Building a nanobody against a bacterial acylphosphatase, one change at a time

The target was an acylphosphatase from a Chloroflexota bacterium, a member of a family of small enzymes that split acyl phosphates. The sequence shown may be one domain of a longer protein.

Target sequence: MEIGETAQLEAVVYGQVQGVYFRLHTRHKALGLGLVGYVENRPDGSVHVLAQGEEDDLRSLLAWLQHGPDLARVTAVDVTWSRTGRGYARFEVHE

The site combined two surfaces. One was a helix carrying Glu55, Asp56, Arg59, Leu62, Ala63 and Gln66, a mix of charge and grease. The other was a strand running from Val74 to Ser82, with Trp81 near its end and Glu10 on a neighboring strand.

The binder was a nanobody, a single antibody domain, numbered here straight along its chain.

Starting binder sequence: QVQLVESGGGVVQTGDSLMLSCTVSGHTFSKSAAGWFRQTPRKQREFVAAITADAIVKIYGNSVKGRFTVSRDNAKNMVYLRMNSLKPEDTAVYFCAVQEEDSLPFDKEEDYAYWGQGTQVTVSS

The two are predicted to dock like this:
């Protein structure tokens, strides 16, 4: 059964991605797509995003994450894709 | 006439590593996303990993997260799957696949236009 399933995208974004408003822009993009989850900075300099929602909306978020906001320079995005996940109520910036 | 040929399969033991290769001919490989799927004895094909044409985005199924790595060499028209920490549950026929055009690869078989014949990986306990 594929109709109505919530999909989950977990992404780690590498590059010059911290200190460039990446998390704020990610939340803005996710809210516009109706996605829930969170975004956070990691100690290794990467940005970690967990998002849940409709598959097409998740594809749109991922397309944006490849580039990020104008000040960012994305060099790699590692993604884990799944069909199930814990529910979230909103999209938050952590930290 | 697009052809995909997988190689590198075989019989290994739990905990071993193995690297699969897929050679793509008759297609503009450097402009297309590529992926790996596997079919277990239950006969449902499962998404394993995918990679964009420029190799910036790599996508993994949850069951292989942290153990498998997808990569590509566009000059050689090859896509690879490095499999570490293999488990008996990884036993399957592994297929490579490529999209007709470069779009973000997802886990659906219908997103992929061309498929290889598969290579068997068997992991003994």
């Amino acid at each position: 059964m594929e109709i109505g399933e919530t999909a989950q995208l977990e992404a780690v974004v590498y590059g010059q991605v911290q200190g460039v408003y990446f998390r704020l822009h990610t939340r803005h993009k996710a809210l516009g797509l109706g996605l829930v989850g969170y975004v956070e900075n990691r100690p290794d300099g990467s940005v970690h995003v967990l998002a849940q929602g409709e598959e097409d909306d998740l594809r749109s978020l991922l397309a944006w994450l490849q580039h990020g906001p104008d000040l960012a320079r994305v060099t790699a995005v590692d993604v884990t894709w799944s069909r199930t996940g814990r529910g979230y109520a909103r999209f938050e910036v952590h930290e | 006439q697009v052809q995909l040929v997988e190689s590198g399969g075989g019989v290994v033991q739990t905990g071993d590593s193995l690297m699969l290769s897929c050679t793509v001919s008759g297609h503009t490989f450097s402009k297309s996303a590529a992926g790996w799927f596997r079919q277990t004895p239950r006969k449902q094909r499962e998404f394993v990993a995918a990679i964009t044409a420029d190799a910036i985005v790599k996508i993994y199924g949850n069951s292989v997260k942290g153990r498998f790595t997808v990569s590509r060499d566009n000059a050689k028209n090859m896509v690879y799957l490095r499999m570490n920490s293999l488990k008996p549950e990884d036993t399957a026929v592994y297929f490579c696949a490529v999209q007709e055009e470069d779009s973000l690869p997802f886990d659906k078989e219908e997103d992929y236009a061309y498929w290889g014949q598969g290579t068997q990986v068997t992991v003994s306990s």

In the starting model, CDR2 and the framework just after it lay along the target's strand, pairing backbone to backbone, while CDR3 reached over to the helix. Everything here, structures and binding outcomes alike, came from computation, and no experiment stands behind any of it. Each design was compared with the incumbent, the best design up to that point.

The first design made two changes in CDR3, Leu104 to Phe and Asp107 to Asn. Leu104 had rested on the target's Leu62 and Ala63, with its backbone hydrogen-bonded to Arg59. Asp107 had touched Trp81, hydrogen-bonded to it and paired with Arg83, though it also sat near the like-charged Glu55. Computed binding went down by a wide margin, so the start remained the incumbent. Phe104 now leaned on Glu55, Arg59 and Trp81, and Asn107 only grazed Trp81. One likely reason is that the new ring missed the greasy Leu62 and Ala63.

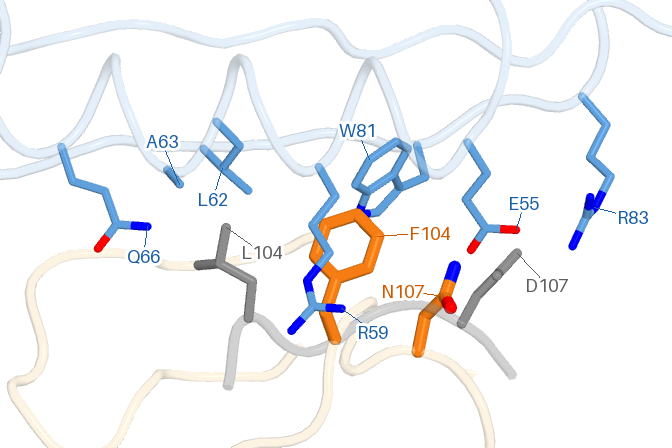
Close-up of Leu104 to Phe and Asp107 to Asn, with the old side chains gray, the new ones orange and target residues including Arg59, Leu62 and Trp81 blue. Each close-up shows one of several predicted models, with close polar atoms joined by dashes; the discussion ignores those that don't recur across predictions.

The second design turned to CDR2, with Ile56 to Thr and Lys58 to Val. Ile56 had covered the target's Ala76 and shared a backbone hydrogen bond with Val77; Lys58 had paired through its backbone with Val77 and Val79. Computed binding went down sharply, and the incumbent stayed. The model gave no trustworthy placement, so there were no new contacts to read. Threonine is smaller and more polar than isoleucine, which may have weakened the cover on Ala76, but the two changes cannot be separated.

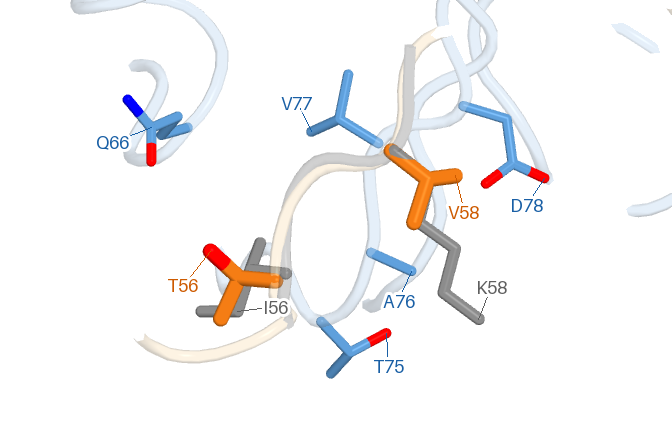
Close-up of Ile56 to Thr and Lys58 to Val, laid onto the earlier design's pose, near the target's Ala76, Val77 and Asp78.

Next came Val57 to Tyr with Phe106 to Trp. Val57 had nestled among the target's Leu62, Gln66 and Val77, where helix and strand meet, and Phe106 had lain against Arg59, Leu62 and Trp81. Again computed binding went down a long way, leaving the incumbent in place. This complex too could not be placed reliably. Both new side chains were larger than the old ones, and crowding is a reasonable guess.

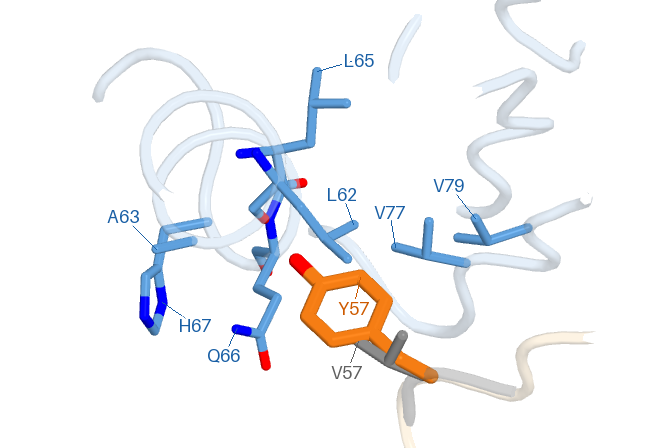
Close-up of Val57 to Tyr, laid onto the earlier design's pose, with the target's Leu62, Gln66 and Val77 among the residues drawn.

Three changes followed together: Lys58 to Val, Phe106 to Trp and Asp107 to Glu. The incumbent's Lys58 paired by backbone with the target's Val77 and Val79, Phe106 covered Arg59, Leu62 and Trp81, and Asp107 bridged to Arg83 while sitting close to Glu55. Computed binding went down, and heavily; nothing was carried forward. With no dependable pose, the contacts could not say why. Glutamate kept the negative charge of aspartate, so lost charge was not the likely cause.

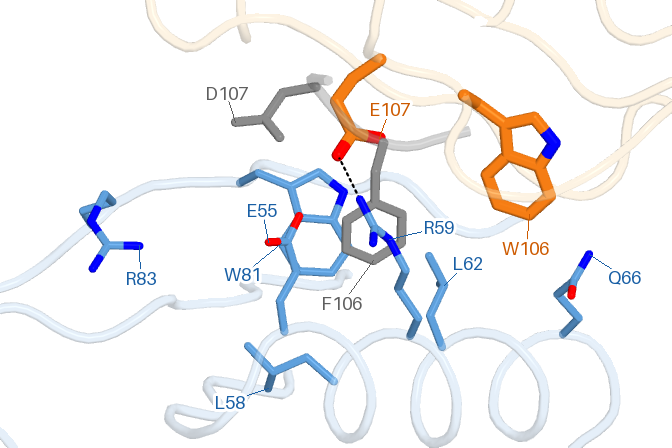
Close-up of Asp107 to Glu and Phe106 to Trp, near the target's Glu55, Arg59, Trp81 and Arg83.

Another CDR3 pair was Leu104 to Gly and Phe106 to Ile. These positions supplied much of the loop's grease, Leu104 on the target's Leu62 and Ala63, Phe106 on Arg59, Leu62 and Trp81. Down went computed binding, by a large step, and the incumbent held. The binder had moved to a different pose, with Gly104 brushing Arg23 and Glu95 and Ile106 against Tyr21 and Leu24. Glycine has no side chain to cover a greasy patch, which may have loosened the original arrangement.

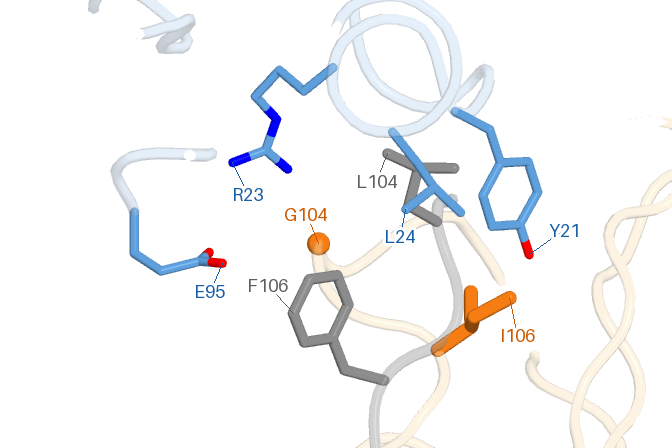
Close-up of Phe106 to Ile and Leu104 to Gly, with the old binder laid onto the new pose, near the target's Tyr21, Arg23, Leu24 and Glu95.

The following design changed Ala33 to Leu in CDR1, Asp54 to Asn in CDR2 and Asp107 to Asn in CDR3. Ala33 and Asp54 had no lasting contact with the target; Asp107 had its links to Trp81 and Arg83, and its awkward neighbor Glu55. Computed binding went up, and this design became the incumbent. Asn107 now hydrogen-bonded to Arg59. Leu104 shifted from Leu62 onto Arg59, Phe106 kept only Trp81, and Asp111 lost its salt bridge with Arg59. Removing a negative charge beside Glu55 may have helped, but no design tested the three changes apart.

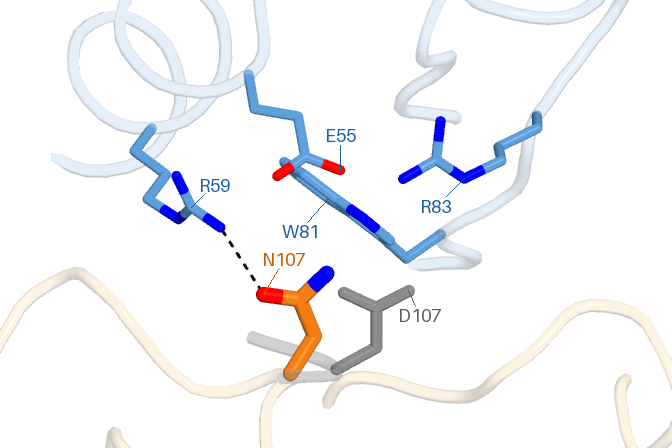
Close-up of Asp107 to Asn, near the target's Glu55, Arg59, Trp81 and Arg83.

On that background, Ile56 became Met, Ile59 became Tyr and Phe106 became Ile. Ile56 had covered the target's Ala76, Ile59 had touched Val79, and Phe106 had rested on Trp81. Computed binding went down steeply, and the incumbent survived. Met56 kept its backbone bond and reached Gln66, Thr75 and Ala76, while Tyr59 touched Val79 and Trp81. Ile106, however, touched nothing consistently, and Tyr60 lost a backbone bond with Trp81. Isoleucine has no aromatic ring to offer Trp81, one plausible part of the loss.

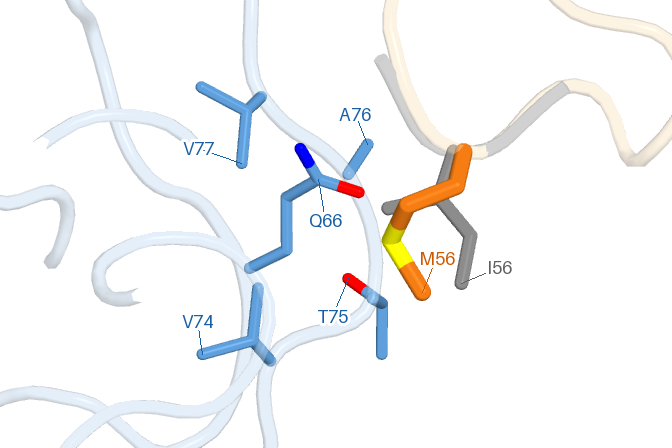
Close-up of Ile56 to Met, near the target's Gln66, Thr75, Ala76 and Val77.

Then Val57 was changed to Leu and Phe106 to Lys. Val57 still sat among the target's Leu62, Gln66 and Val77, and Phe106 still lay on Trp81. The result was a large drop in computed binding, with no change of incumbent. Leu57 gave up Leu62 for Val79, Lys106 merely skimmed Arg59, and Asn107 lost its hydrogen bond to Arg59. A positive lysine near a positive arginine probably did not help.

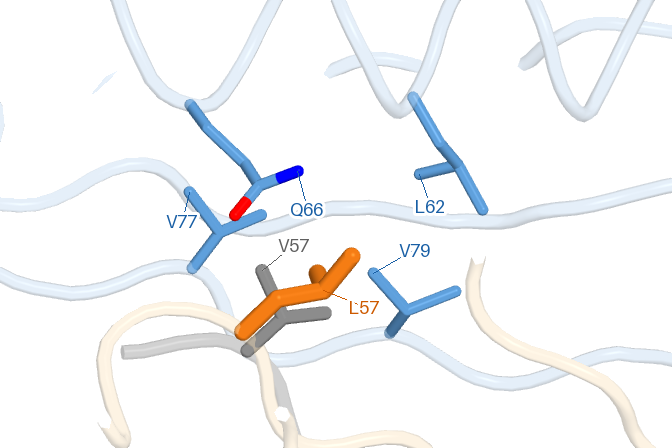
Close-up of Val57 to Leu, near the target's Leu62, Gln66, Val77 and Val79.

A gentler swap at the same CDR2 position, Val57 to Ile, was paired with Asn107 to Pro. Val57 had its three neighbors on the target, Leu62, Gln66 and Val77, and Asn107 its hydrogen bond to Arg59. Computed binding went down plainly, though less severely than in the drops before, and the incumbent remained. Ile57 kept Leu62 and Gln66 but not Val77. Pro107 sat on Trp81, and Asn62 lost its backbone bond there. Proline's side chain cannot hydrogen-bond, so the link to Arg59 was gone, a likely contributor.

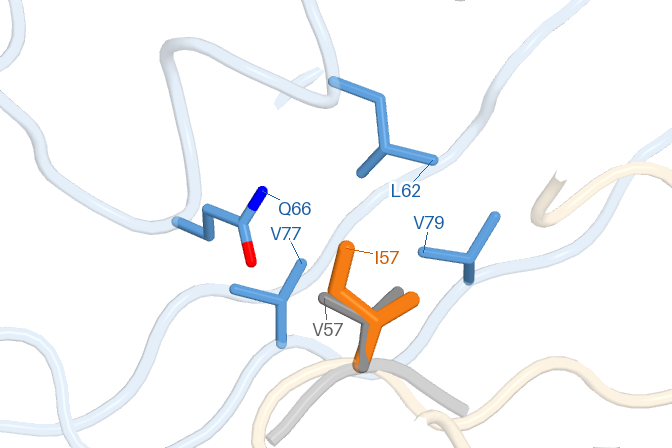
Close-up of Val57 to Ile, near the target's Leu62, Gln66, Val77 and Val79.

Two neighbors in CDR3 changed next, Phe106 to Ile and Asn107 to Asp. Phe106 had covered the target's Trp81, and Asn107 had been bonded to Arg59. Computed binding went down strongly, and the incumbent was kept. Ile106 made only slight contact with Arg59, while Asp107 moved against Trp81. The returned negative charge, in a region that includes Glu55, may have hurt, as may the lost ring; the pair leaves that open.

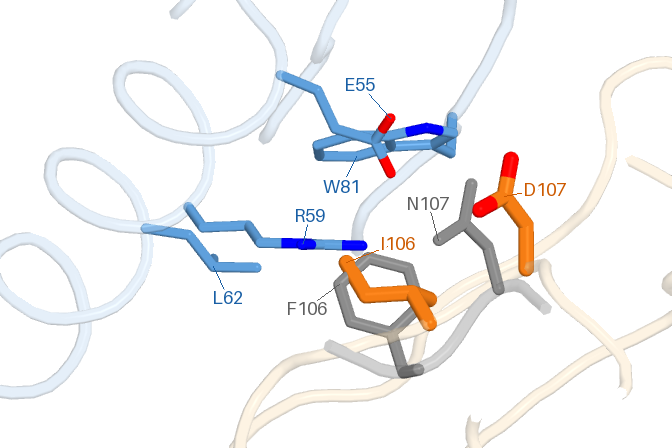
Close-up of Asn107 to Asp and Phe106 to Ile, near the target's Glu55, Arg59, Leu62 and Trp81.

Ile56 to Gln and Leu104 to Arg formed the following design. Ile56 had its place over the target's Ala76, and Leu104 was resting on Arg59. Once more computed binding went down by a large amount, and the incumbent stood. Gln56 kept the backbone bond with Val77 and used its side chain to hydrogen-bond the backbone of Gln66, but it left Ala76. Arg104 found no stable partner, perhaps because its positive charge was repelled by Arg59.

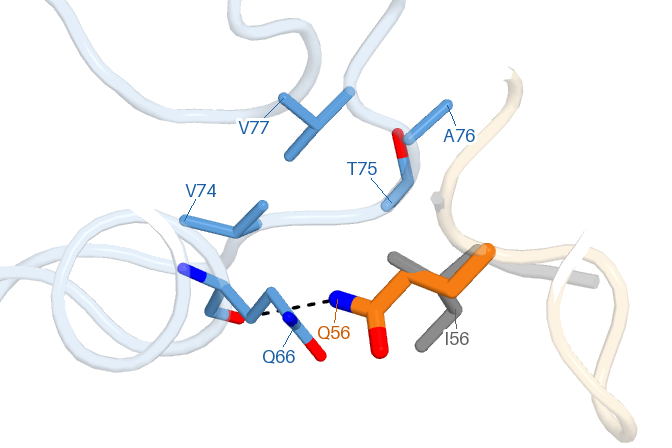
Close-up of Ile56 to Gln, near the target's Gln66, Thr75, Ala76 and Val77.

Ile59 to Met was then combined with Phe106 to Ile. Ile59 had touched the target's Val79, and Phe106 had covered Trp81. Computed binding fell far, so the incumbent was unchanged. Met59 reached both Val79 and Trp81, and Ile106 settled on Arg59 instead of Trp81. Tyr60 and Asn62 both lost backbone bonds with Trp81. That weaker pairing along the strand probably outweighed the extra reach of methionine.

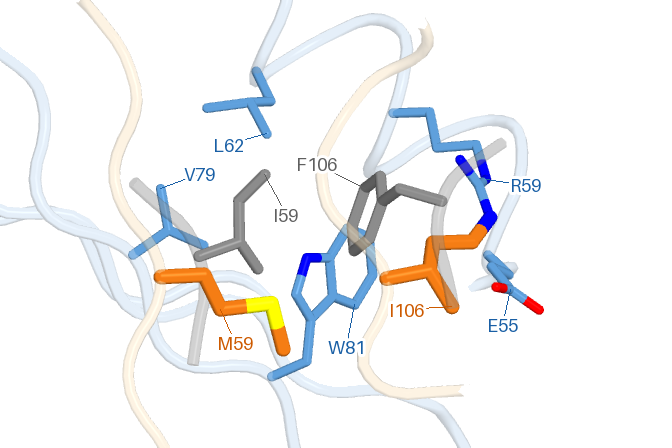
Close-up of Ile59 to Met and Phe106 to Ile, near the target's Arg59, Val79 and Trp81.

The next design changed Leu104 to Phe and Pro105 to Tyr. In the incumbent, Leu104 touched the target's Arg59, and Pro105 scarcely met that same residue. Computed binding went up, giving a new incumbent. Phe104 spread over Arg59, Leu62, Ala63 and Gln66, with its backbone bonded to Arg59. Tyr105 hydrogen-bonded to Asp56 and lay against Arg59. A large aromatic side chain covering the greasy part of the helix is a likely reason, though the share due to each change is unknown.

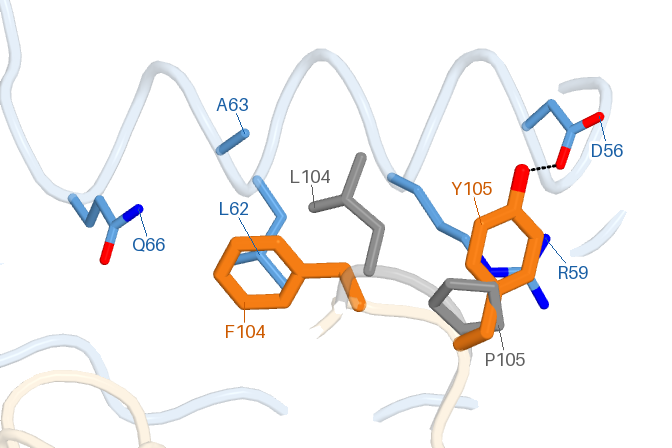
Close-up of Leu104 to Phe and Pro105 to Tyr, near the target's Asp56, Arg59, Leu62, Ala63 and Gln66.

Glu101 to Gly and Asp111 to Tyr came after that, both in CDR3 and both at positions with no lasting contact with the target. Computed binding went up again, and the design was carried forward as the incumbent. Neither new residue touched the target. Elsewhere, Asn62 regained its backbone bond with Trp81, Tyr105 added contact with Asp56, and Lys108 formed a salt bridge with Glu55. The contacts do not show how the two changes brought this about.

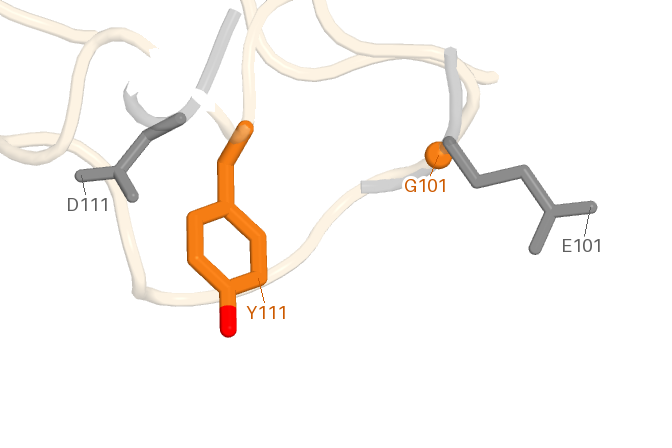
Close-up of Glu101 to Gly and Asp111 to Tyr, with no target residue close enough to be drawn.

Ile59 to Arg and Phe104 to Tyr were tried together. Ile59 had its contact with the target's Val79, and Phe104 its broad cover over Arg59, Leu62, Ala63 and Gln66. Computed binding went down drastically, and the incumbent was retained. No reliable pose emerged. Putting a charged arginine where isoleucine had met a greasy valine is one plausible cause, but tyrosine at 104 cannot be cleared or blamed.

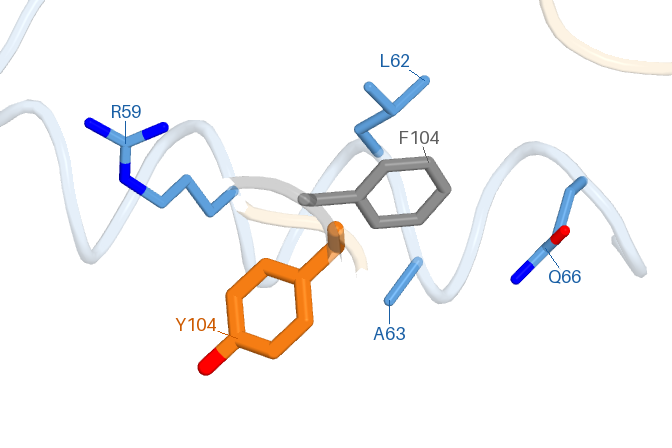
Close-up of Phe104 to Tyr, laid onto the earlier design's pose, near the target's Arg59, Leu62, Ala63 and Gln66.

Another design carried three changes: Ile56 to Leu, Phe104 to Arg and Tyr105 to Trp. The old residues covered the target's Ala76, the helix patch around Leu62, and Asp56 with Arg59, respectively. Computed binding went down, a clear loss but not among the largest, and the incumbent stayed. Leu56 moved to Gln66 and Thr75. Arg104 kept Arg59 and gained a hydrogen bond to Ser60, but lost Leu62, Ala63 and Gln66. Trp105 kept only Arg59. Arginine is a poor substitute for a greasy ring there, which may explain part of the loss.

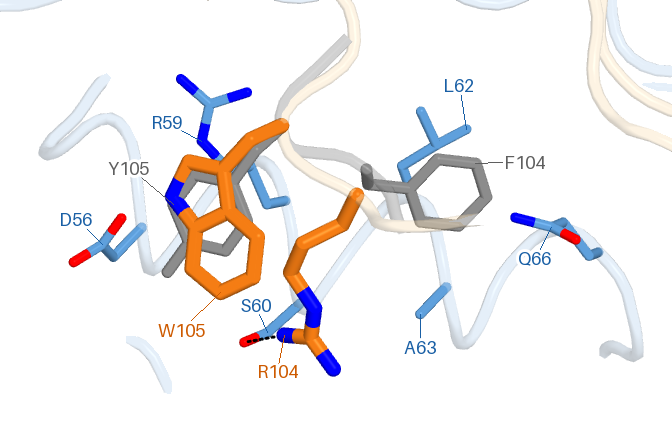
Close-up of Phe104 to Arg and Tyr105 to Trp, near the target's Asp56, Arg59, Ser60 and Leu62.

Two mild-looking swaps followed, Ile59 to Leu and Phe106 to Tyr. Ile59 had touched the target's Val79, and Phe106 had lain on Trp81. Computed binding went down by a wide margin all the same, and the incumbent was not replaced. Leu59 still met Val79 and Tyr106 still met Trp81. What disappeared were the backbone bonds from Tyr60 and Asn62 to Trp81, so disturbed strand pairing is the likelier explanation.

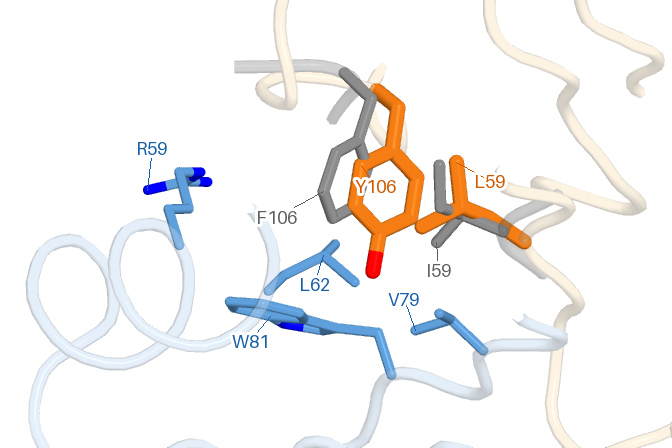
Close-up of Ile59 to Leu and Phe106 to Tyr, near the target's Arg59, Leu62, Val79 and Trp81.

Val57 to Arg, Ile59 to Thr and Tyr105 to Arg were changed at once. Val57 had touched the target's Leu62 and Val77, Ile59 had touched Val79, and Tyr105 had bonded to Asp56 and leaned on Arg59. Computed binding went down greatly, and the incumbent stayed as it was. The complex had no dependable pose. Two added positive charges, one of them at a position that had faced Arg59, may well have worked against it.

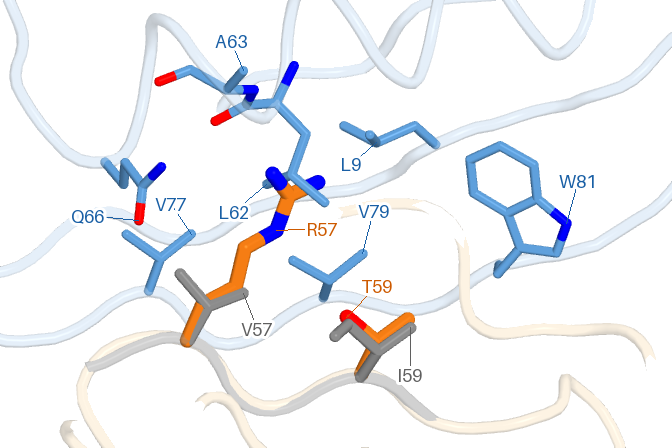
Close-up of Val57 to Arg and Ile59 to Thr, laid onto the earlier design's pose, near the target's Leu62, Gln66, Val77 and Val79.

The best design overall was therefore the one that had added Gly101 and Tyr111. Relative to the start it carried Leu33, Asn54, Gly101, Phe104, Tyr105, Asn107 and Tyr111, and its computed binding was far above the start's, with a confidently modelled interface.

Final binder sequence: QVQLVESGGGVVQTGDSLMLSCTVSGHTFSKSLAGWFRQTPRKQREFVAAITANAIVKIYGNSVKGRFTVSRDNAKNMVYLRMNSLKPEDTAVYFCAVQEGDSFYFNKEEYYAYWGQGTQVTVSS

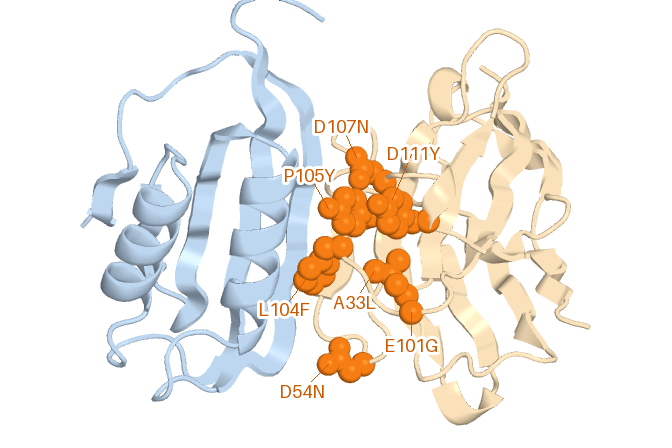
The whole final complex, with the target pale blue, the binder pale orange and the side chains that differ from the start shown as orange spheres.

What, then, did this target seem to want? The predictions favored a binder that paired its backbone with the strand from Val77 to Trp81, through positions 56, 58, 60 and 62. Beside that pairing they favored compact, greasy side chains: Ile56 over Ala76, Val57 against Leu62 and Val77, and Ile59 on Val79. Every replacement tried at these three positions lost, even the greasy ones, but always with other changes alongside, so the individual costs are unknown.

On the helix, the predictions favored Phe104 over Leu62 and Ala63 and Tyr105 beside Asp56 and Arg59, arriving as a pair. Phe106 on Trp81 was best left alone, since tryptophan, tyrosine, isoleucine and lysine all appeared only in losing designs. Asn107, bonded to Arg59, was part of the best design, although the same residue also appeared in one early loss. Lys65 with Glu10 and Lys108 with Glu55 offered matching charges, but neither lysine was tested by replacement.

The things to avoid, as far as these predictions go, are added positive charge facing Arg59, negative charge at 107 near Glu55, and changes that disturb the strand pairing. The gains that came with changes at 33, 54, 101 and 111 remain unexplained by direct contacts.